Researcher: The target is uS11, a protein of the small ribosomal subunit. Its sequence is: MAKPAARPRKKVKKTVVDGIAHIHASFNNTIVTITDRQGNALSWATSGGSGFRGSRKSTPFAAQIAAERAGQAALEYGLKNLDVNVKGPGPGRESAVRALNSCGYKIASITDVTPIPHNGCRPPKKRRV

The binder is an antibody Fv, starting from: VH: QVQLVQSGAEVKKPGASVKVSCKASGYTFTSAIMHWVRQAPGQGLEWMGYISPRSGVTKYNEKFKGKATMTSDTSASTAYMELSSLRSDDTAVYYCARIKPPSKAFAYWGQGTTVTVSS VL: DIVMTQSPSTLSASVGDRVTITCKASQSVVFYLAWYQQKPGKAPKLLISDADNLQSGVPSRFSGSGSGTEFTLTISSLQPDDFATYFCQQYVLSPYTFGQGTKLEIK

Here is the predicted structure of the unmutated complex.
Amino acid sequence: MAKPAARPRKKVKKTVVDGIAHIHASFNNTIVTITDRQGNALSWATSGGSGFRGSRKSTPFAAQIAAERAGQAALEYGLKNLDVNVKGPGPGRESAVRALNSCGYKIASITDVTPIPHNGCRPPKKRRV
Amino acid sequence: QVQLVQSGAEVKKPGASVKVSCKASGYTFTSAIMHWVRQAPGQGLEWMGYISPRSGVTKYNEKFKGKATMTSDTSASTAYMELSSLRSDDTAVYYCARIKPPSKAFAYWGQGTTVTVSS
Amino acid sequence: DIVMTQSPSTLSASVGDRVTITCKASQSVVFYLAWYQQKPGKAPKLLISDADNLQSGVPSRFSGSGSGTEFTLTISSLQPDDFATYFCQQYVLSPYTFGQGTKLEIK
Repeated sequence: MAKPAARPRKKVKKTVVDGIAHIHASFNNTIVTITDRQGNALSWATSGGSGFRGSRKSTPFAAQIAAERAGQAALEYGLKNLDVNVKGPGPGRESAVRALNSCGYKIASITDVTPIPHNGCRPPKKRRV
Repeated sequence: QVQLVQSGAEVKKPGASVKVSCKASGYTFTSAIMHWVRQAPGQGLEWMGYISPRSGVTKYNEKFKGKATMTSDTSASTAYMELSSLRSDDTAVYYCARIKPPSKAFAYWGQGTTVTVSS
Repeated sequence: DIVMTQSPSTLSASVGDRVTITCKASQSVVFYLAWYQQKPGKAPKLLISDADNLQSGVPSRFSGSGSGTEFTLTISSLQPDDFATYFCQQYVLSPYTFGQGTKLEIK
């Protein structure tokens, strides 16, 4: 057959009730990754991978869509509770968190993990990754 | 082959409750979210919400909060939707539906359950 | 809520005709749009996902196009089996909403 379908994956019997959502809201893109508490990825989506291009990738709307896509995909693992880590200055931060909440998850915490520059030291801008 | 088989038609009086079932086969029931969609007579389709059978997590369209309750029984591979305090405008066909990833479009539908609410 | 508006509401056509049904969204749905066919007494049948992705087993005379706020379903040569009601649906954001339907009738 010319186009292979994705082979059926071995059934995942692992149930993950508690997880972590990692929202990286850069100026160019919003990345939403949902992991177990050990950091193993369950699902992810980006605003770029959701059909947005250019400046539209960094909008609250694009972030909302990425978060809904990642969040709904993770539900099949039995996920109920999320701790949310938000990183970066991008405009989609609040929209992504609200979208995860609207998927039906219980948001247990929201923590801004954006690095903070030290007083008296102005770092080069290229350190943001 | 994915199949969704729903319970039979129901006739109810106003104020009663009804519980519609959707029995799934041909896939691992807990591996996919089950959606519910209604269609009033001669009308279009309305998305009502979903349940994750694995976790019990639900999301409701705001229009149906307090009206609909979605549950599932994983041992029976069956999703349920209960409608409470029935009114005549709850008369509709109710469908269960499932997506086929990676698309979120509804690729699989139950045959529908007609609920008629009349005095 | 994203409102989906179909036109026309009713379309009369003959076997062999080319028909076009339009779906407009109240805000951008990107390409997250599906088309369904429904016959009386039956569940909807998915024809097209993601605006233009024809589903397996659906005849090639069906096609979809569009993005953003305006989408079309085209049937290139209408067959007797195609007389039905057609719905568009967005799944970009919940609540997922459907168009009001287009009834395709035999002329």

Where does it sit?

Modeller: Across the target helix running from Phe61 to Tyr77, the end of another helix at Ser102 and Cys103, and neighbouring loops. Every structure and outcome here is computed, not measured. H: and L: mark the antibody's heavy and light chains, target residues have no prefix, and numbering is sequential along each chain.

Researcher: The first candidate combines H:Y50Q and H:S55Q. H:Tyr50 lies against Gln72 and Leu75 and hydrogen-bonds to the Cys103 backbone, while H:Ser55 touches Gly78. What happens to binding?

Modeller: It is predicted to suffer greatly, so the start remains our working design. No reliable pose emerges. Losing the aromatic ring may be responsible, but the substitutions cannot be separated.

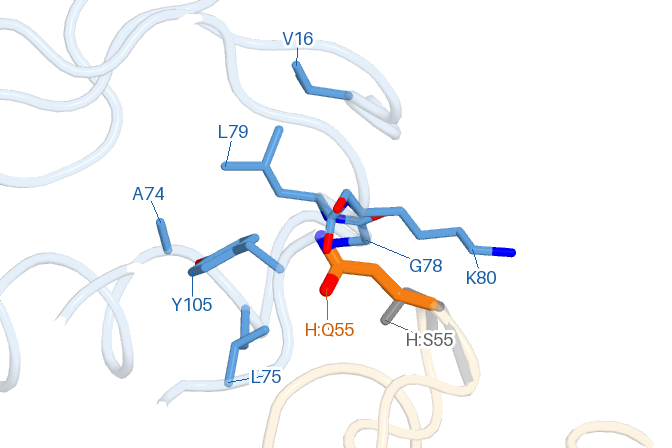
H:S55Q near Gly78 and Lys80, overlaid on the earlier pose, with the old side chain gray, the new one orange and target residues blue. Each close-up shows one of several predicted models, with close polar atoms joined by dashes; some don't hold up in repeat predictions, and the text doesn't count them.

Researcher: Take H:I33L with L:S94T. H:Ile33 rests on Leu75, and L:Ser94 grazes Glu68. Would you anticipate weaker binding?

Modeller: No, better binding is anticipated, and both are carried forward. H:Leu33 still meets Leu75, while L:Thr94 hydrogen-bonds to Glu68 through backbone and side chain. L:Tyr96 loses its bond to Glu68, and H:Lys104 gains one to Gln72. Better pairing of the carboxylate may help, though either substitution could contribute.

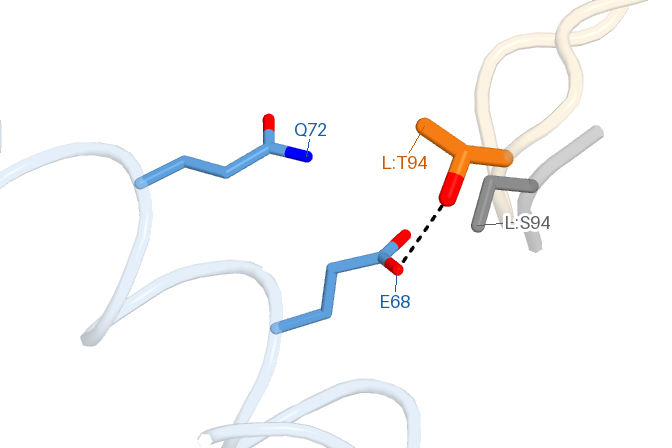
L:S94T beside Glu68 and Gln72.

Researcher: L:Tyr32 bonds to the Ser50 backbone and contacts Ser50 and Arg69, while L:Thr94 holds Glu68. Would L:Y32P with L:T94A make the binder better?

Modeller: Probably not; the prediction is worse. Proline only brushes Arg69, and alanine keeps just the backbone bond to Glu68. L:Leu93 and L:Tyr96 pick up Glu68 contacts, apparently too little to replace the lost ring and hydroxyls.

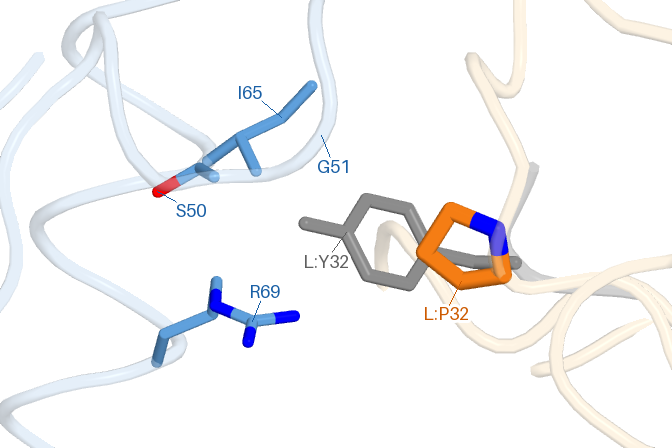
L:Y32P near Ser50, Gly51 and Arg69.

Researcher: H:L33I and H:K104I change the residues touching Leu75 and bonding to Gln72, respectively. Which binds more tightly, this candidate or the working design?

Modeller: The working design, by a wide predicted margin. The candidate has no dependable pose. Since the starting design accommodates H:Ile33, suspicion falls on replacing the lysine.

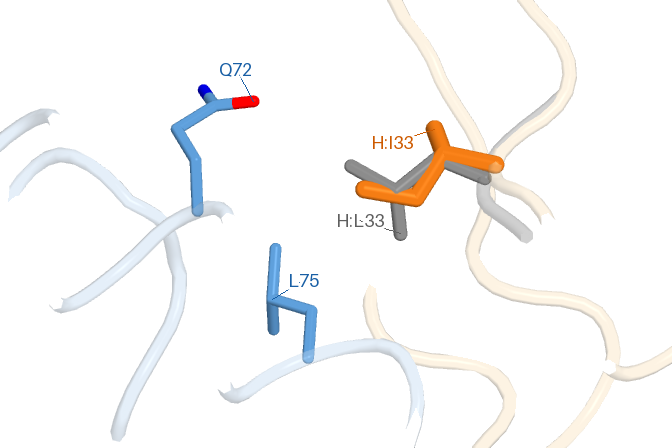
H:L33I beside Gln72 and Leu75.

Researcher: H:Ser52 hydrogen-bonds to the Leu75 backbone. Is H:S52A harmful or helpful?

Modeller: Helpful, according to the prediction, and it joins the working design. Alanine loses that bond and only skims Leu75, so the contacts don't explain the gain. Perhaps the bond fails to repay the cost of stripping water from serine's hydroxyl.

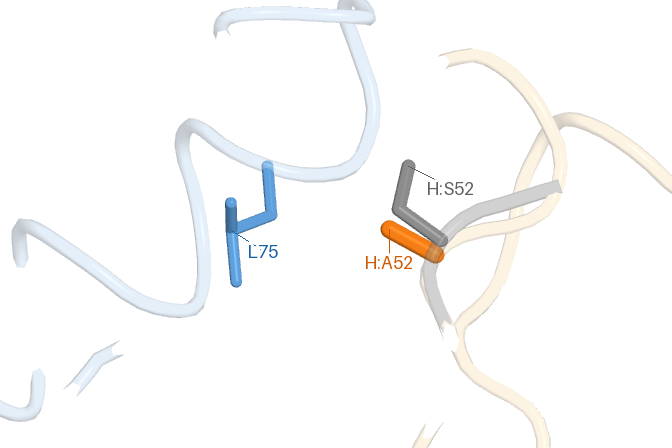
H:S52A next to Leu75.

Researcher: H:K104L alone replaces the lysine that bonds to Gln72. Is it worse at binding than the working design?

Modeller: Yes, far worse in the model. Leucine lies against Glu68 and Arg69 instead. Elsewhere, H:Tyr50 loses its contact with Gln72, H:Arg54 its bond to the Lys13 backbone, and H:Lys59 its contact with Cys103. A bulky, greasy side chain probably suits this charged patch poorly and disturbs the wider fit.

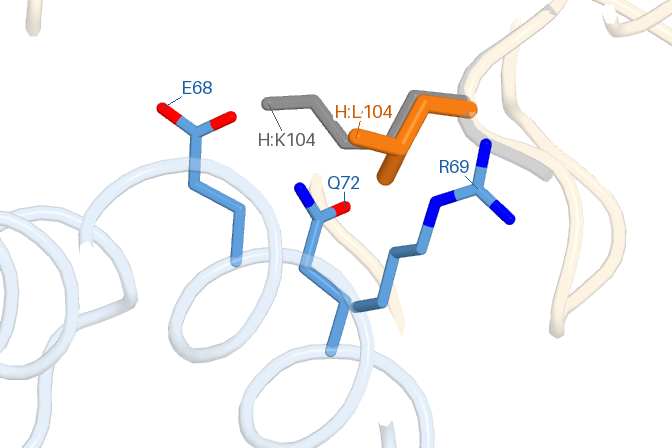
H:K104L among Glu68, Arg69 and Gln72, with the earlier binder overlaid on the new pose.

Researcher: L:Leu93 nestles among Phe61, Gln64, Ile65 and Glu68. Explain what L:L93I does.

Modeller: It leaves predicted binding about the same, and leucine stays. Isoleucine loses Phe61 but keeps the other contacts, suggesting that a similarly sized aliphatic side chain suffices.

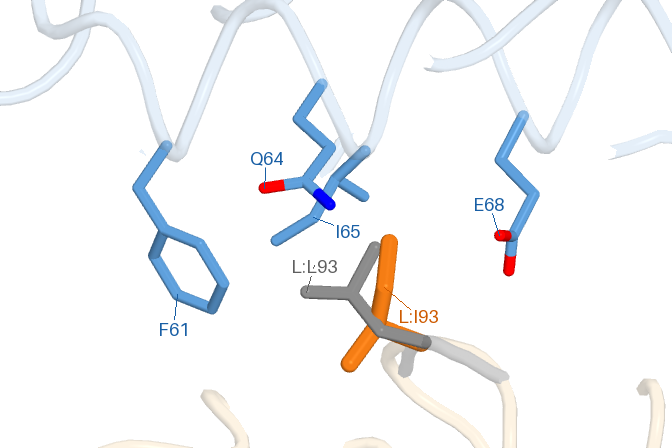
L:L93I among Phe61, Gln64, Ile65 and Glu68.

Researcher: H:Ala32 lightly touches Glu76, and L:Phe31 grazes Ser50 and Gly51. Would you expect H:A32K with L:F31K to bind less well?

Modeller: No, tighter binding is expected, and both enter the working design. H:Lys32 forms a salt bridge with Glu76, though it approaches the like-charged Lys13. L:Lys31 makes no lasting target contact. The bridge is a plausible cause, but neither substitution is assessed alone.

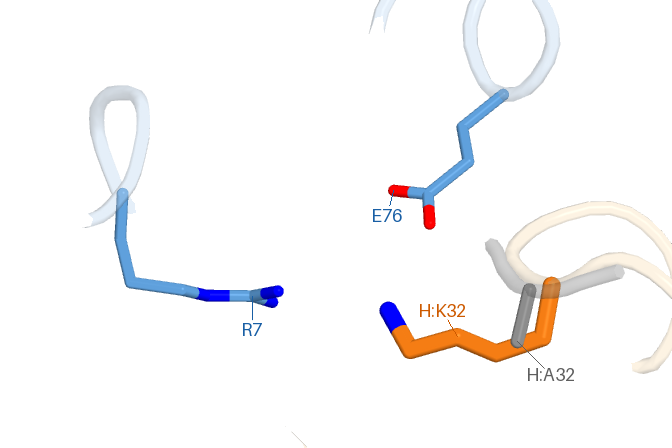
H:A32K with Arg7 and Glu76.

Researcher: H:K32I replaces that bridging lysine, and L:Q27L changes a glutamine resting on Phe61. Would the pair improve the binder?

Modeller: Probably not; predicted binding looks unchanged, so neither is kept. H:Ile32 scarcely reaches Glu76, while L:Leu27 still meets Phe61. Either the bridge matters little, or leucine against the aromatic ring offsets its loss.

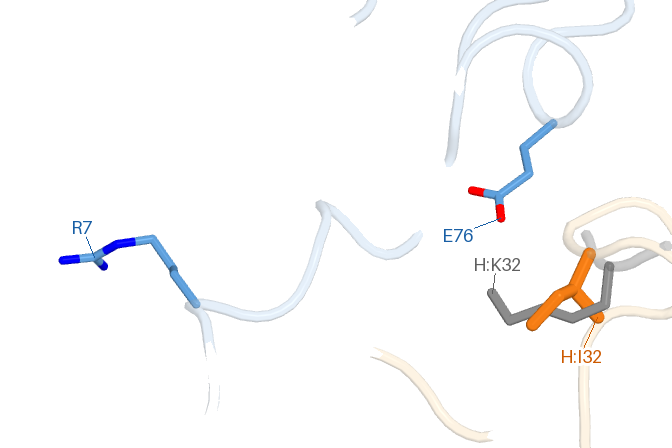
H:K32I with Arg7 and Glu76.

Researcher: H:Leu33 contacts Leu75. H:Lys59 bonds to the Ser102 backbone and lies along Ser102 and Cys103. Which binds better, the working design or H:L33Y with H:K59S?

Modeller: The working design is predicted to. H:Tyr33 keeps Leu75 and adds Gln72, bonding to its backbone. H:Ser59 retains the Ser102 bond but loses the packing. H:Lys32 leaves Glu76 and Lys13, and H:Arg54 no longer leans on Thr15. The larger ring may shift the heavy chain, or serine may be too short.

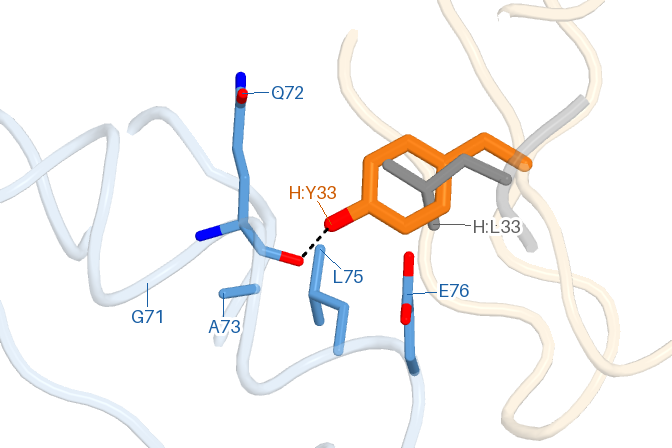
H:L33Y near Gln72, Leu75 and Glu76.

Researcher: H:Pro101 has no persistent target contact, and H:Lys104 bonds to Gln72. Is H:P101K with H:K104P harmful or helpful?

Modeller: Neither, as modelled, so the working design stands. H:Lys101 takes over from H:Lys32, bridging to Glu76 near Lys13, while H:Pro104 just brushes Arg69. The lysine's bond to Gln72 is therefore dispensable in this setting. The new lysine may compensate, or compact proline may avoid the trouble that larger hydrophobic residues seem to cause.

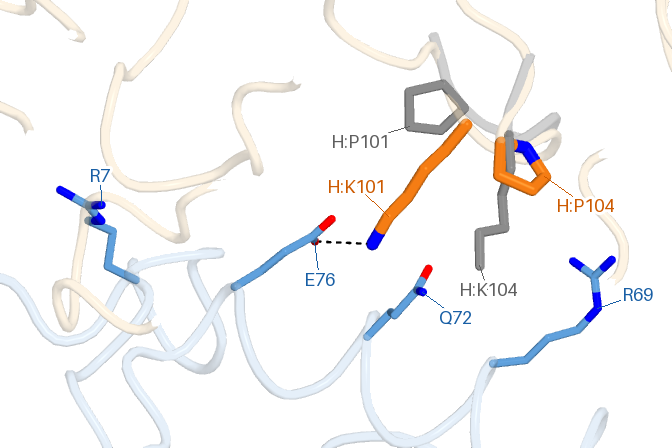
H:P101K and H:K104P with Arg69, Gln72 and Glu76.

Researcher: H:Y50I replaces the tyrosine spanning Gln72, Leu75 and Cys103, and L:L93Y the leucine among Phe61, Gln64, Ile65 and Glu68. Is this candidate worse?

Modeller: Yes, its computed binding is much worse. H:Ile50 makes no stable contact, whereas L:Tyr93 keeps all but Glu68. H:Leu33 gains Glu76, but H:Lys32 loses its bridge and H:Lys59 loses Cys103. The likelier culprit is isoleucine, which lacks tyrosine's reach and hydroxyl, though either substitution could hurt.

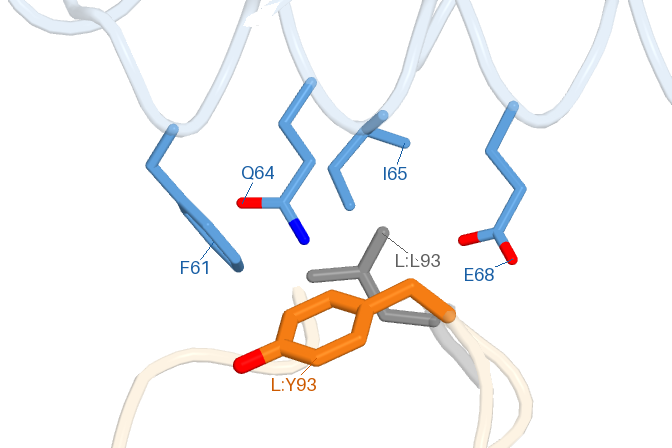
L:L93Y among Phe61, Gln64, Ile65 and Glu68.

Researcher: H:L33F and L:L93D change the leucine on Leu75 and the one beside Phe61 and Ile65. What do they do to binding?

Modeller: They are predicted to impair it severely, leaving no trustworthy pose to inspect. Aspartate would bring negative charge to a partly hydrophobic patch beside Glu68, a likely penalty, and phenylalanine may add crowding.

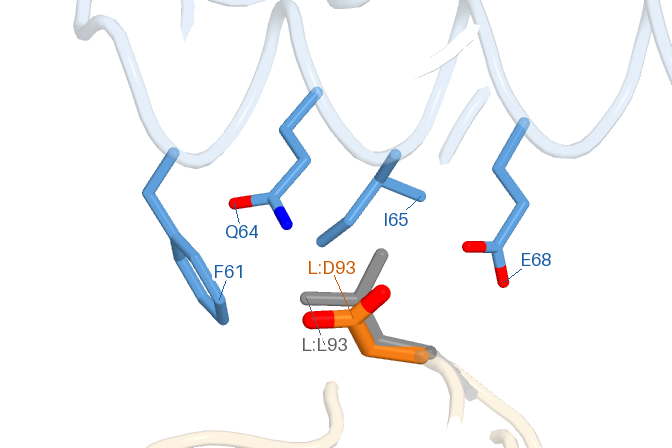
L:L93D near Phe61, Ile65 and Glu68, overlaid on the earlier pose.

Researcher: Now pair H:L33F, at the Leu75 contact, with L:Y32F, where tyrosine bonds to the Ser50 backbone. Would you anticipate weaker binding?

Modeller: Yes, weaker binding is predicted. H:Phe33 touches Gln72 as well as Leu75, but H:Lys32 loses its bridge, as it does alongside H:Tyr33. L:Phe32 has no hydroxyl to bond with and only grazes Ser50 and Arg69. Either change could explain the decline. The steeper fall when H:L33F accompanies L:L93D suggests that aspartate carries its own cost.

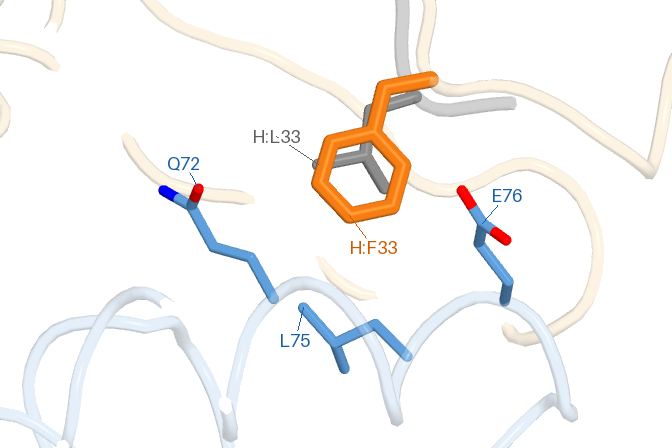
H:L33F near Gln72, Leu75 and Glu76.

Researcher: Which design ranks highest overall?

Modeller: The one carrying H:A32K, H:I33L, H:S52A, L:F31K and L:S94T. It has a confidently modelled interface and is predicted to bind far better than the start. Its sequence is: VH: QVQLVQSGAEVKKPGASVKVSCKASGYTFTSKLMHWVRQAPGQGLEWMGYIAPRSGVTKYNEKFKGKATMTSDTSASTAYMELSSLRSDDTAVYYCARIKPPSKAFAYWGQGTTVTVSS VL: DIVMTQSPSTLSASVGDRVTITCKASQSVVKYLAWYQQKPGKAPKLLISDADNLQSGVPSRFSGSGSGTEFTLTISSLQPDDFATYFCQQYVLTPYTFGQGTKLEIK

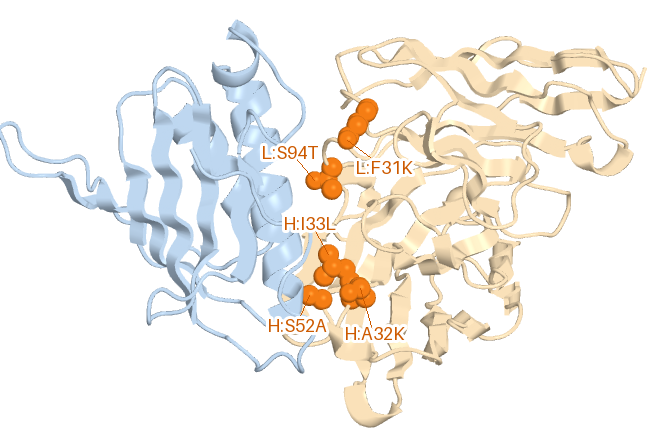
The whole final complex, with the target pale blue, the binder pale orange and side chains that differ from the start as orange spheres.

Researcher: What does this target want from a binder?

Modeller: Around Leu75, the predictions favor tyrosine at H:50, leucine at H:33 and a small alanine at H:52, with H:Arg54, H:Val57 and H:Lys59 covering the adjoining loops and helix end. Near Phe61 and Ile65, they favor leucine or isoleucine at L:93. Polar groups get matching partners: L:Thr94 for Glu68, L:Tyr32 for the Ser50 backbone, H:Lys104 and L:Tyr96 for Gln72, and, less certainly, a lysine at H:32 or H:101 for Glu76.

The clearest thing to avoid is leucine at H:104. Paired substitutions also argue, less directly, against isoleucine there, aromatic rings at H:33, negative charge at L:93, and giving up the tyrosines at H:50 and L:32.